# Binder swaps against a Ralstonia oxidoreductase

The target is the probable truncated oxidoreductase (N-terminal part) from Ralstonia pseudosolanacearum.

Target sequence: MKRVQFDRYGSADAMRVGKYEVRQPKRGQVLVRVKAAAINPLDWKQRQGAMRLFMDKRFPKGMGSDFAGVVEAVGEGVDTFHVGDEVLGTMDVKRPGAFAEALVTASTNLVSCSVVNWSKFT

Starting minibinder: DLDDFIIKKEIIKGRDVYVLTDKNTGKKYYAFYEGEYFAVRRGDKAVLMPKSQIKNELNALMLAVRFIRIFFLNQ

Predicted complex (target, then binder):
């Protein structure tokens, strides 16, 4: 799968689209197919090294925090979400990666959501 | 983050509505409760979630900003 990642702390030229392996969700986790992600100031603060004390020392690192998508798989113990559910979530500060085709995150980081045409809904 | 928005609670047609104004564009977004849902709307497009998943007012406003950033600004 593809994601936006950086191989070193730095400016925007440290970013690239790279391949990465998405794991199956462990207990309490959910695999989400990402449909959209938001750009936030946190994204470049993480890339620039401002958050390095909270982040793993390994590279490459993913980018992006806020996302929306569809549940593709659920890990053991997750009963609040089901495959096909539309969700919105935020990645942990120390493990960004929302600028991706898919991601794994704790179910507690998710809420259910739906996009509707308001005039047809009401 | 909430700092990019001016947030005012208003009464519009007899209901409480949070009006979020994007400081950079001046665009307005409307967040409110409708039945069992919390909704964020601009024009004909709305994003809904179950109100049972809202913990408190701050949580609702943080989610509203996230809805705006994800569904209204990245389209």
């Amino acid at each position: 799968m593809k994601r936006v990642q950086f191989d070193r702390y730095g400016s925007a030229d440290a970013m690239r689209v790279g391949k990465y392996e998405v794991r199956q969700p462990k207990r309490g986790q959910v695999l989400v197919r990402v449909k959209a992600a938001a750009i936030n100031p946190l994204d470049w603060k993480q890339r620039q090294g401002a958050m390095r004390l909270f982040m793993d020392k390994r590279f490459p690192k993913g980018m992006g925090s806020d996302f929306a998508g569809v549940v593709e798989a659920v890990g053991e113990g997750v009963d609040t979400f089901h495959v096909g559910d539309e969700v919105l979530g935020t990645m942990d500060v120390k493990r960004p990666g929302a600028f991706a085709e898919a991601l794994v995150t704790a179910s507690t980081n998710l809420v259910s959501c739906s996009v509707v045409n308001w005039s047809k809904f009401t | 983050d909430l700092d990019d928005f001016i947030i005012k609670k208003e009464i519009i047609k007899g209901r409480d509505v949070y009006v979020l104004t994007d400081k950079n564009t001046g665009k307005k977004y409307y967040a409110f409760y409708e039945g069992e849902y919390f909704a964020v709307r601009r024009g004909d497009k709305a994003v809904l979630m179950p109100k049972s998943q809202i913990k408190n007012e701050l949580n609702a406003l943080m989610l509203a900003v996230r809805f705006i950033r994800i569904f209204f600004l990245n389209q």

All structures and binding outcomes here are computed predictions, and none has been measured.

## The binder's helix and sheet

What do the binder swaps Glu34Tyr and Ile70Phe mean for binding? Enhanced binding is predicted. Tyr34, on a strand, keeps glutamate's contact with target Trp118 and adds Phe121 and Thr122. On the helix, Ile70 met target Asp66, Phe67 and Leu88, while Phe70 also reaches Ala36, Ala37, Ala38 and Ala68. Both rings plausibly cover more nonpolar surface, though neither is tested alone. This candidate becomes the working design.

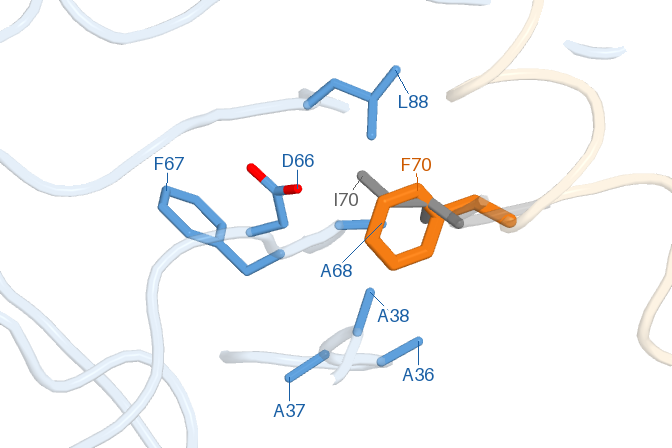
Ile70Phe near target Ala36 to Ala38, Asp66 to Ala68 and Leu88, with the old side chain gray, the new one orange and target residues blue. In every panel, a dashed line is a polar contact in that particular model; some don't hold up in repeat predictions, and the text doesn't count them.

What affinity change is expected from Ala46Val with Arg66Phe? A decrease. Val46 preserves its strand's backbone hydrogen bond to target Val116 and still touches Trp118. Phe66 rests against target Asp66 and Leu88 but cannot make arginine's hydrogen bonds to Gly89 and Thr90. Either swap could be responsible, and both are dropped.

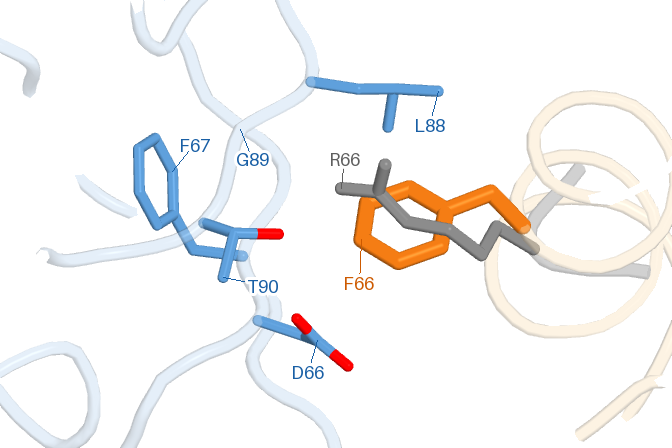
Arg66Phe beside target Asp66, Leu88, Gly89 and Thr90.

Should a candidate with Asp3Ser and Met49Ala bind worse than the working design? No, it is predicted to bind better. Binder position 3 has no lasting target contact either way. Met49 lay against target Val111, whereas Ala49 only grazes Val111 and Ser112. Binder Pro50 and Leu63 now meet Ser112 and Val111 respectively, so trimming the methionine may let its neighbours settle. Both swaps join the working design.

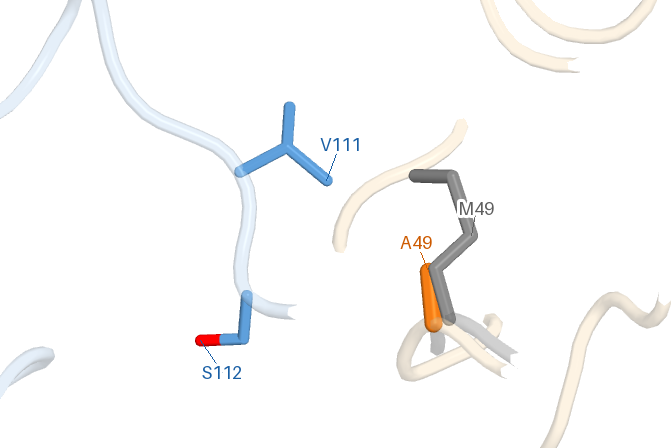
Met49Ala next to target Val111 and Ser112.

How do Leu63Phe and Phe70Gly affect the bound state? The modelled complex is greatly destabilised. Binder Phe63 touches target Val111 as leucine did, but Gly70 merely brushes target Ala36, Ala68 and Leu88. Removing the ring probably leaves a hollow, and glycine also tends to loosen helices, though Phe63 may contribute. Neither swap stays.

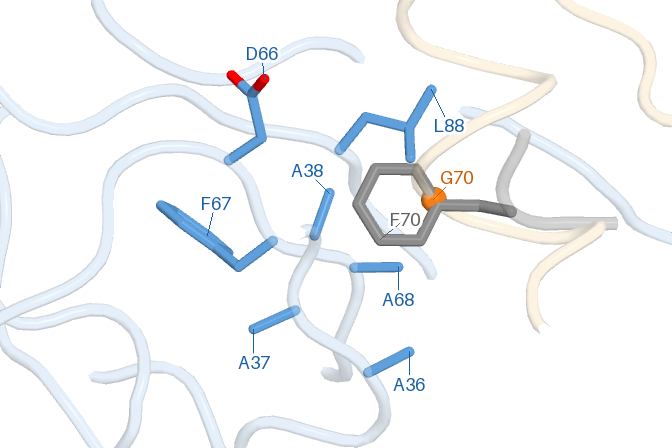
Phe70Gly among target Ala36 to Ala38, Asp66 to Ala68 and Leu88.

Do Val47Pro and Phe70Met weaken binding? Yes, severely, in the prediction. Binder Val47 lightly touched target Cys113 to Val115. Now the binder shifts position, and neither Pro47 nor Met70 holds a stable contact. Proline may distort the strand that pairs with the target, and flexible methionine may be a poor substitute for a flat ring. The candidate is discarded.

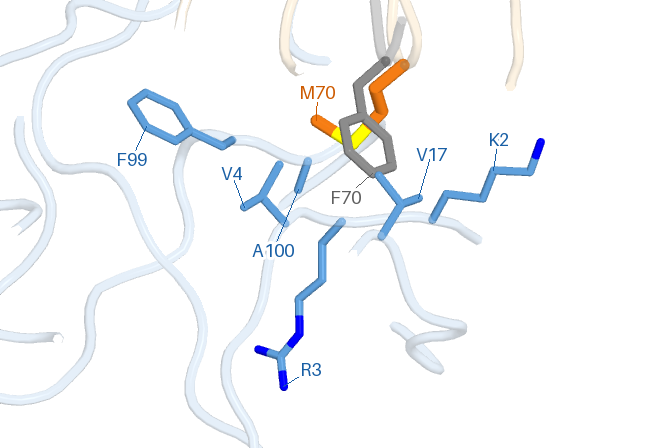
Phe70Met with the old binder laid onto the new pose, near target Lys2, Arg3, Val4, Val17, Phe99 and Ala100.

## The pairing strand and its neighbours

What is the consequence of Leu48Ile with Phe71Leu? Reduced binding is predicted. On the binder's pairing strand, Ile48 retains the backbone hydrogen bond to target Ser114 and the contacts with Val116 and Phe121. On the helix, Phe71 spanned target Leu88, Cys113 and Val115, but Leu71 reaches only Val115. That shorter reach is the likelier cost, and the pair is set aside.

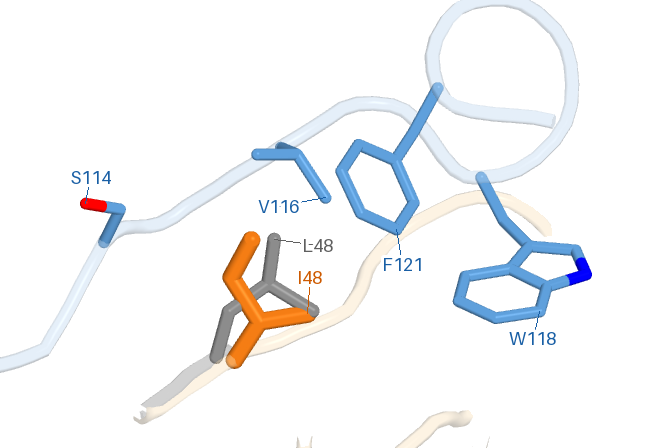
Leu48Ile facing target Ser114, Val116, Trp118 and Phe121.

How is affinity expected to change with Asp44Asn and Leu48Ile? Hardly at all. In a binder loop, Asn44 keeps aspartate's hydrogen bonds to target Trp118 and Ser119 and adds one to Asn117. Ile48 again covers target Val116 and Phe121. Both swaps conserve size and much of the chemistry, which may explain the tie. The working design stands.

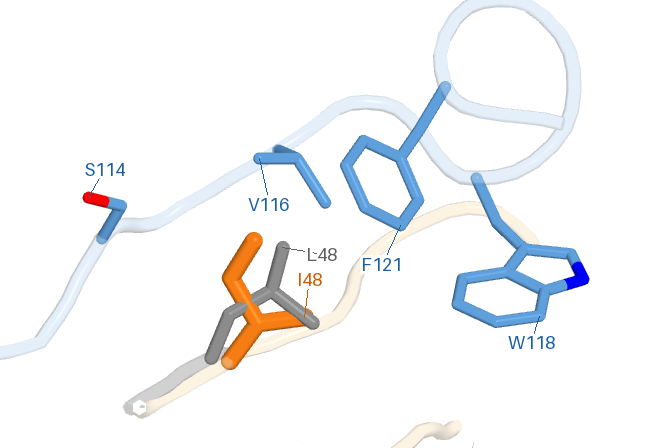
Leu48Ile alongside target Ser114, Val116, Trp118 and Phe121.

Should Ala49Ile with Arg66Glu bind worse than the working design? Yes, far worse by prediction. Binder Ala49 skimmed target Val111 and Ser112, and Arg66 hydrogen-bonded to target Thr90. The candidate has no reliable pose, so new contacts cannot be read. Glutamate might repel target Asp66, or branched isoleucine might crowd the strand. Both are rejected.

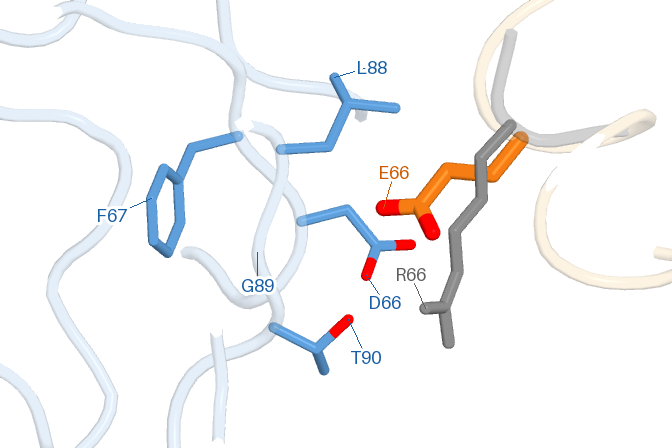
Arg66Glu laid onto the earlier design's pose, near target Asp66, Leu88, Gly89 and Thr90.

What does Leu48Ile alone do to the bound state? It is essentially unaltered in the model. Isoleucine maintains leucine's backbone bond and nonpolar contacts and fits a little more closely against target Ser114. This points to Phe71Leu as the cause of the earlier decline. The working design keeps Leu48.

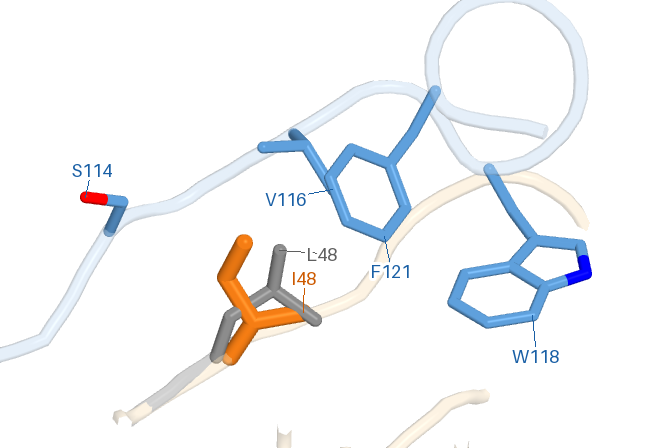
Leu48Ile on its own, with target Ser114, Val116, Trp118 and Phe121.

Do Tyr37Phe and Arg66Ser weaken binding? No, predicted binding looks unaffected. Phe37, on a binder strand, meets target Phe121 just as tyrosine did, so the hydroxyl seems dispensable. Ser66 gives up the hydrogen bond to target Thr90 and only grazes Leu88. Losing that bond is therefore unlikely to explain the earlier declines by itself. Neither swap is adopted.

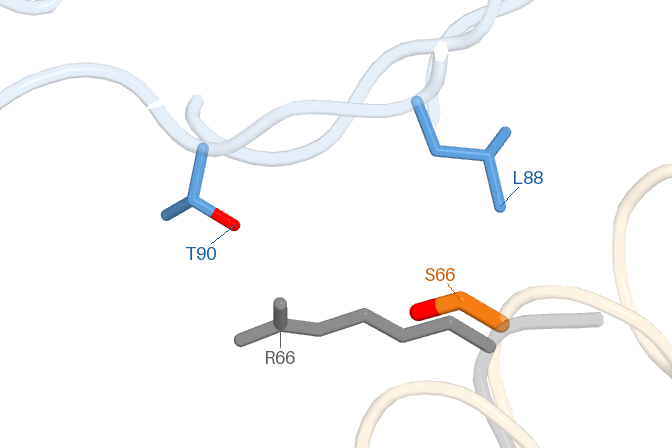
Arg66Ser near target Leu88 and Thr90.

## Around target Val111 and the C-terminal end

What does Leu63Ile mean for binding? Enhanced binding is predicted. Both side chains touch target Val111 from the binder's helix, so the direct contact does not explain the gain. Elsewhere, binder Gln53 moves from Val111 to target Thr80 and Phe81, and binder Lys55 hydrogen-bonds to the backbone of target Thr108. The different branching may reseat that loop. Ile63 enters the working design.

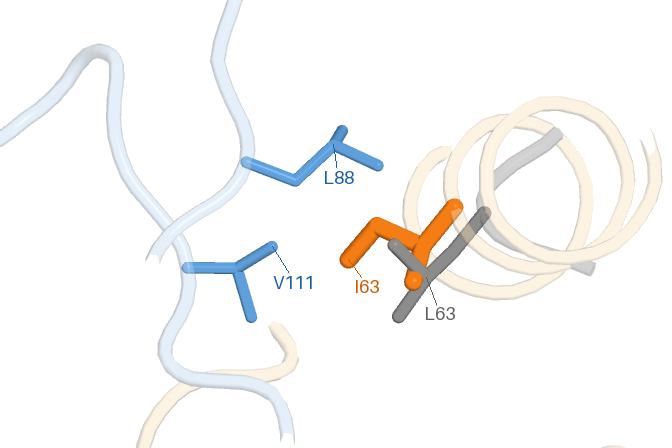
Leu63Ile beside target Leu88 and Val111.

What affinity change is expected from Tyr34Phe with Ala39Glu? A large decrease. Binder Tyr34 lay against target Trp118, Phe121 and Thr122, while Ala39 sat just within reach of Trp118. No dependable pose emerges for the candidate. Forcing a larger, charged residue beside the tryptophan is a plausible cause, but the missing hydroxyl cannot be excluded. Both swaps are dropped.

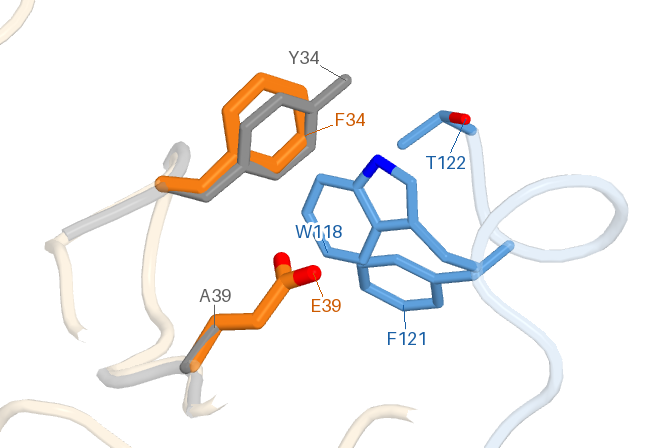
Tyr34Phe and Ala39Glu laid onto the earlier design's pose, by target Trp118, Phe121 and Thr122.

Should Asp44Asn alone bind worse than the working design? No, it is predicted to bind about equally well. Like aspartate, asparagine hydrogen-bonds to target Trp118 and Ser119, and it also bonds to Asn117. The negative charge appears unnecessary, and Asp44 remains.

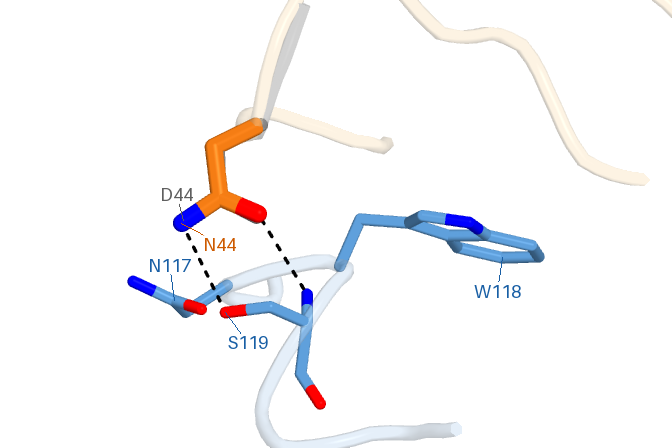
Asp44Asn with target Asn117, Trp118 and Ser119.

How do Tyr37Phe and Asp44Glu affect the bound state? The computed complex is about as stable as before. Binder Phe37 still meets target Phe121. Glu44 loses aspartate's close fit with target Asn117 but continues to hydrogen-bond with Trp118 and Ser119, suggesting that the loop tolerates a longer polar side chain. The working design is unchanged.

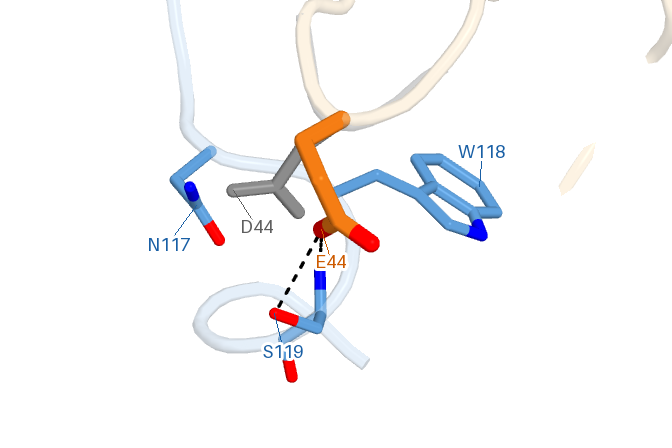
Asp44Glu next to target Asn117, Trp118 and Ser119.

Do Leu48Arg and Arg69Ala weaken binding? Yes, they are predicted to weaken it greatly. Arg48 keeps the backbone bond to target Ser114 and touches Val116, but it loses Phe121, as does binder Tyr37. On the helix, Ala69 forfeits arginine's hydrogen bonds to target Ile39 and Asn40. Both a charge in a nonpolar patch and the lost bonds could matter. Neither swap is kept.

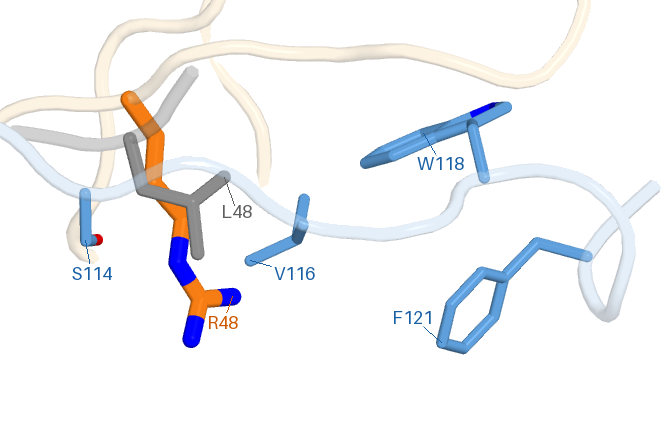
Leu48Arg among target Ser114, Val116, Trp118 and Phe121.

What is the consequence of Leu48Glu with Arg66Asn? Sharply reduced binding is predicted. Binder Glu48 and Tyr37 both lose touch with target Phe121. Asn66 replaces arginine's salt bridge to target Asp66 with a hydrogen bond and no longer bonds to Thr90. Since serine was tolerated at binder position 66, and either charge at 48 accompanies a steep decline, Glu48 is the likelier cause. The candidate is discarded.

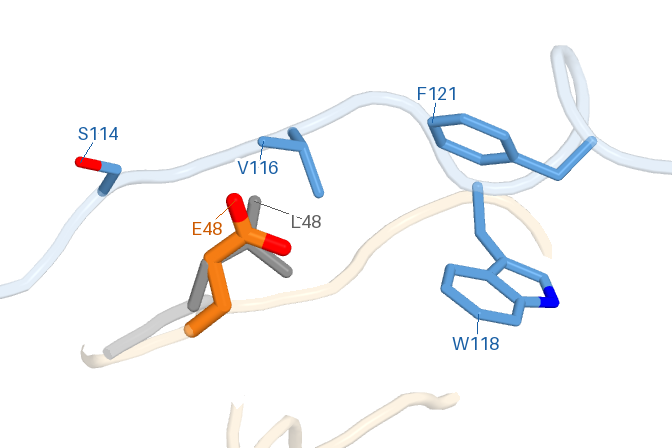
Leu48Glu facing target Ser114, Val116, Trp118 and Phe121.

## The whole interface

The best design carries Asp3Ser, Glu34Tyr, Met49Ala, Leu63Ile and Ile70Phe, and is predicted to bind far better than the starting minibinder.

Final sequence: DLSDFIIKKEIIKGRDVYVLTDKNTGKKYYAFYYGEYFAVRRGDKAVLAPKSQIKNELNALMIAVRFIRFFFLNQ

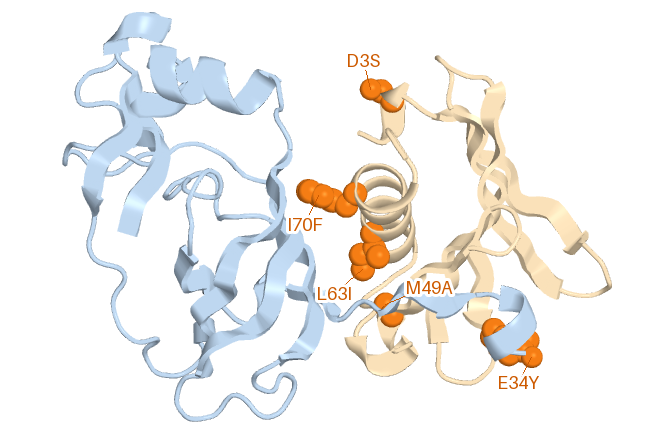
The final complex, with the target pale blue, the binder pale orange and the side chains that differ from the start as orange spheres.

The predictions favor a binder strand whose residues 46 and 48 pair through their backbones with target Val116 and Ser114. Around target Trp118 and Phe121, they favor aromatic rings at binder positions 34 and 37 and leucine or isoleucine at 48. Binder position 44 accepts aspartate, asparagine or glutamate for hydrogen bonding to target Ser119.

On the binder's helix, they favor Phe70 over the target's alanine-rich patch, Phe71 against target Cys113 and Val115, and Ile63 against target Val111, with a small residue nearby at binder position 49. Binder Arg69 supplies hydrogen bonds that may be worth keeping, while Arg66 can give way to serine.

The binder changes to avoid, though all were tried only in pairs, are charges at 48, glutamate at 39 or 66, proline at 47, isoleucine at 49 and loss of the rings at 70 and 71.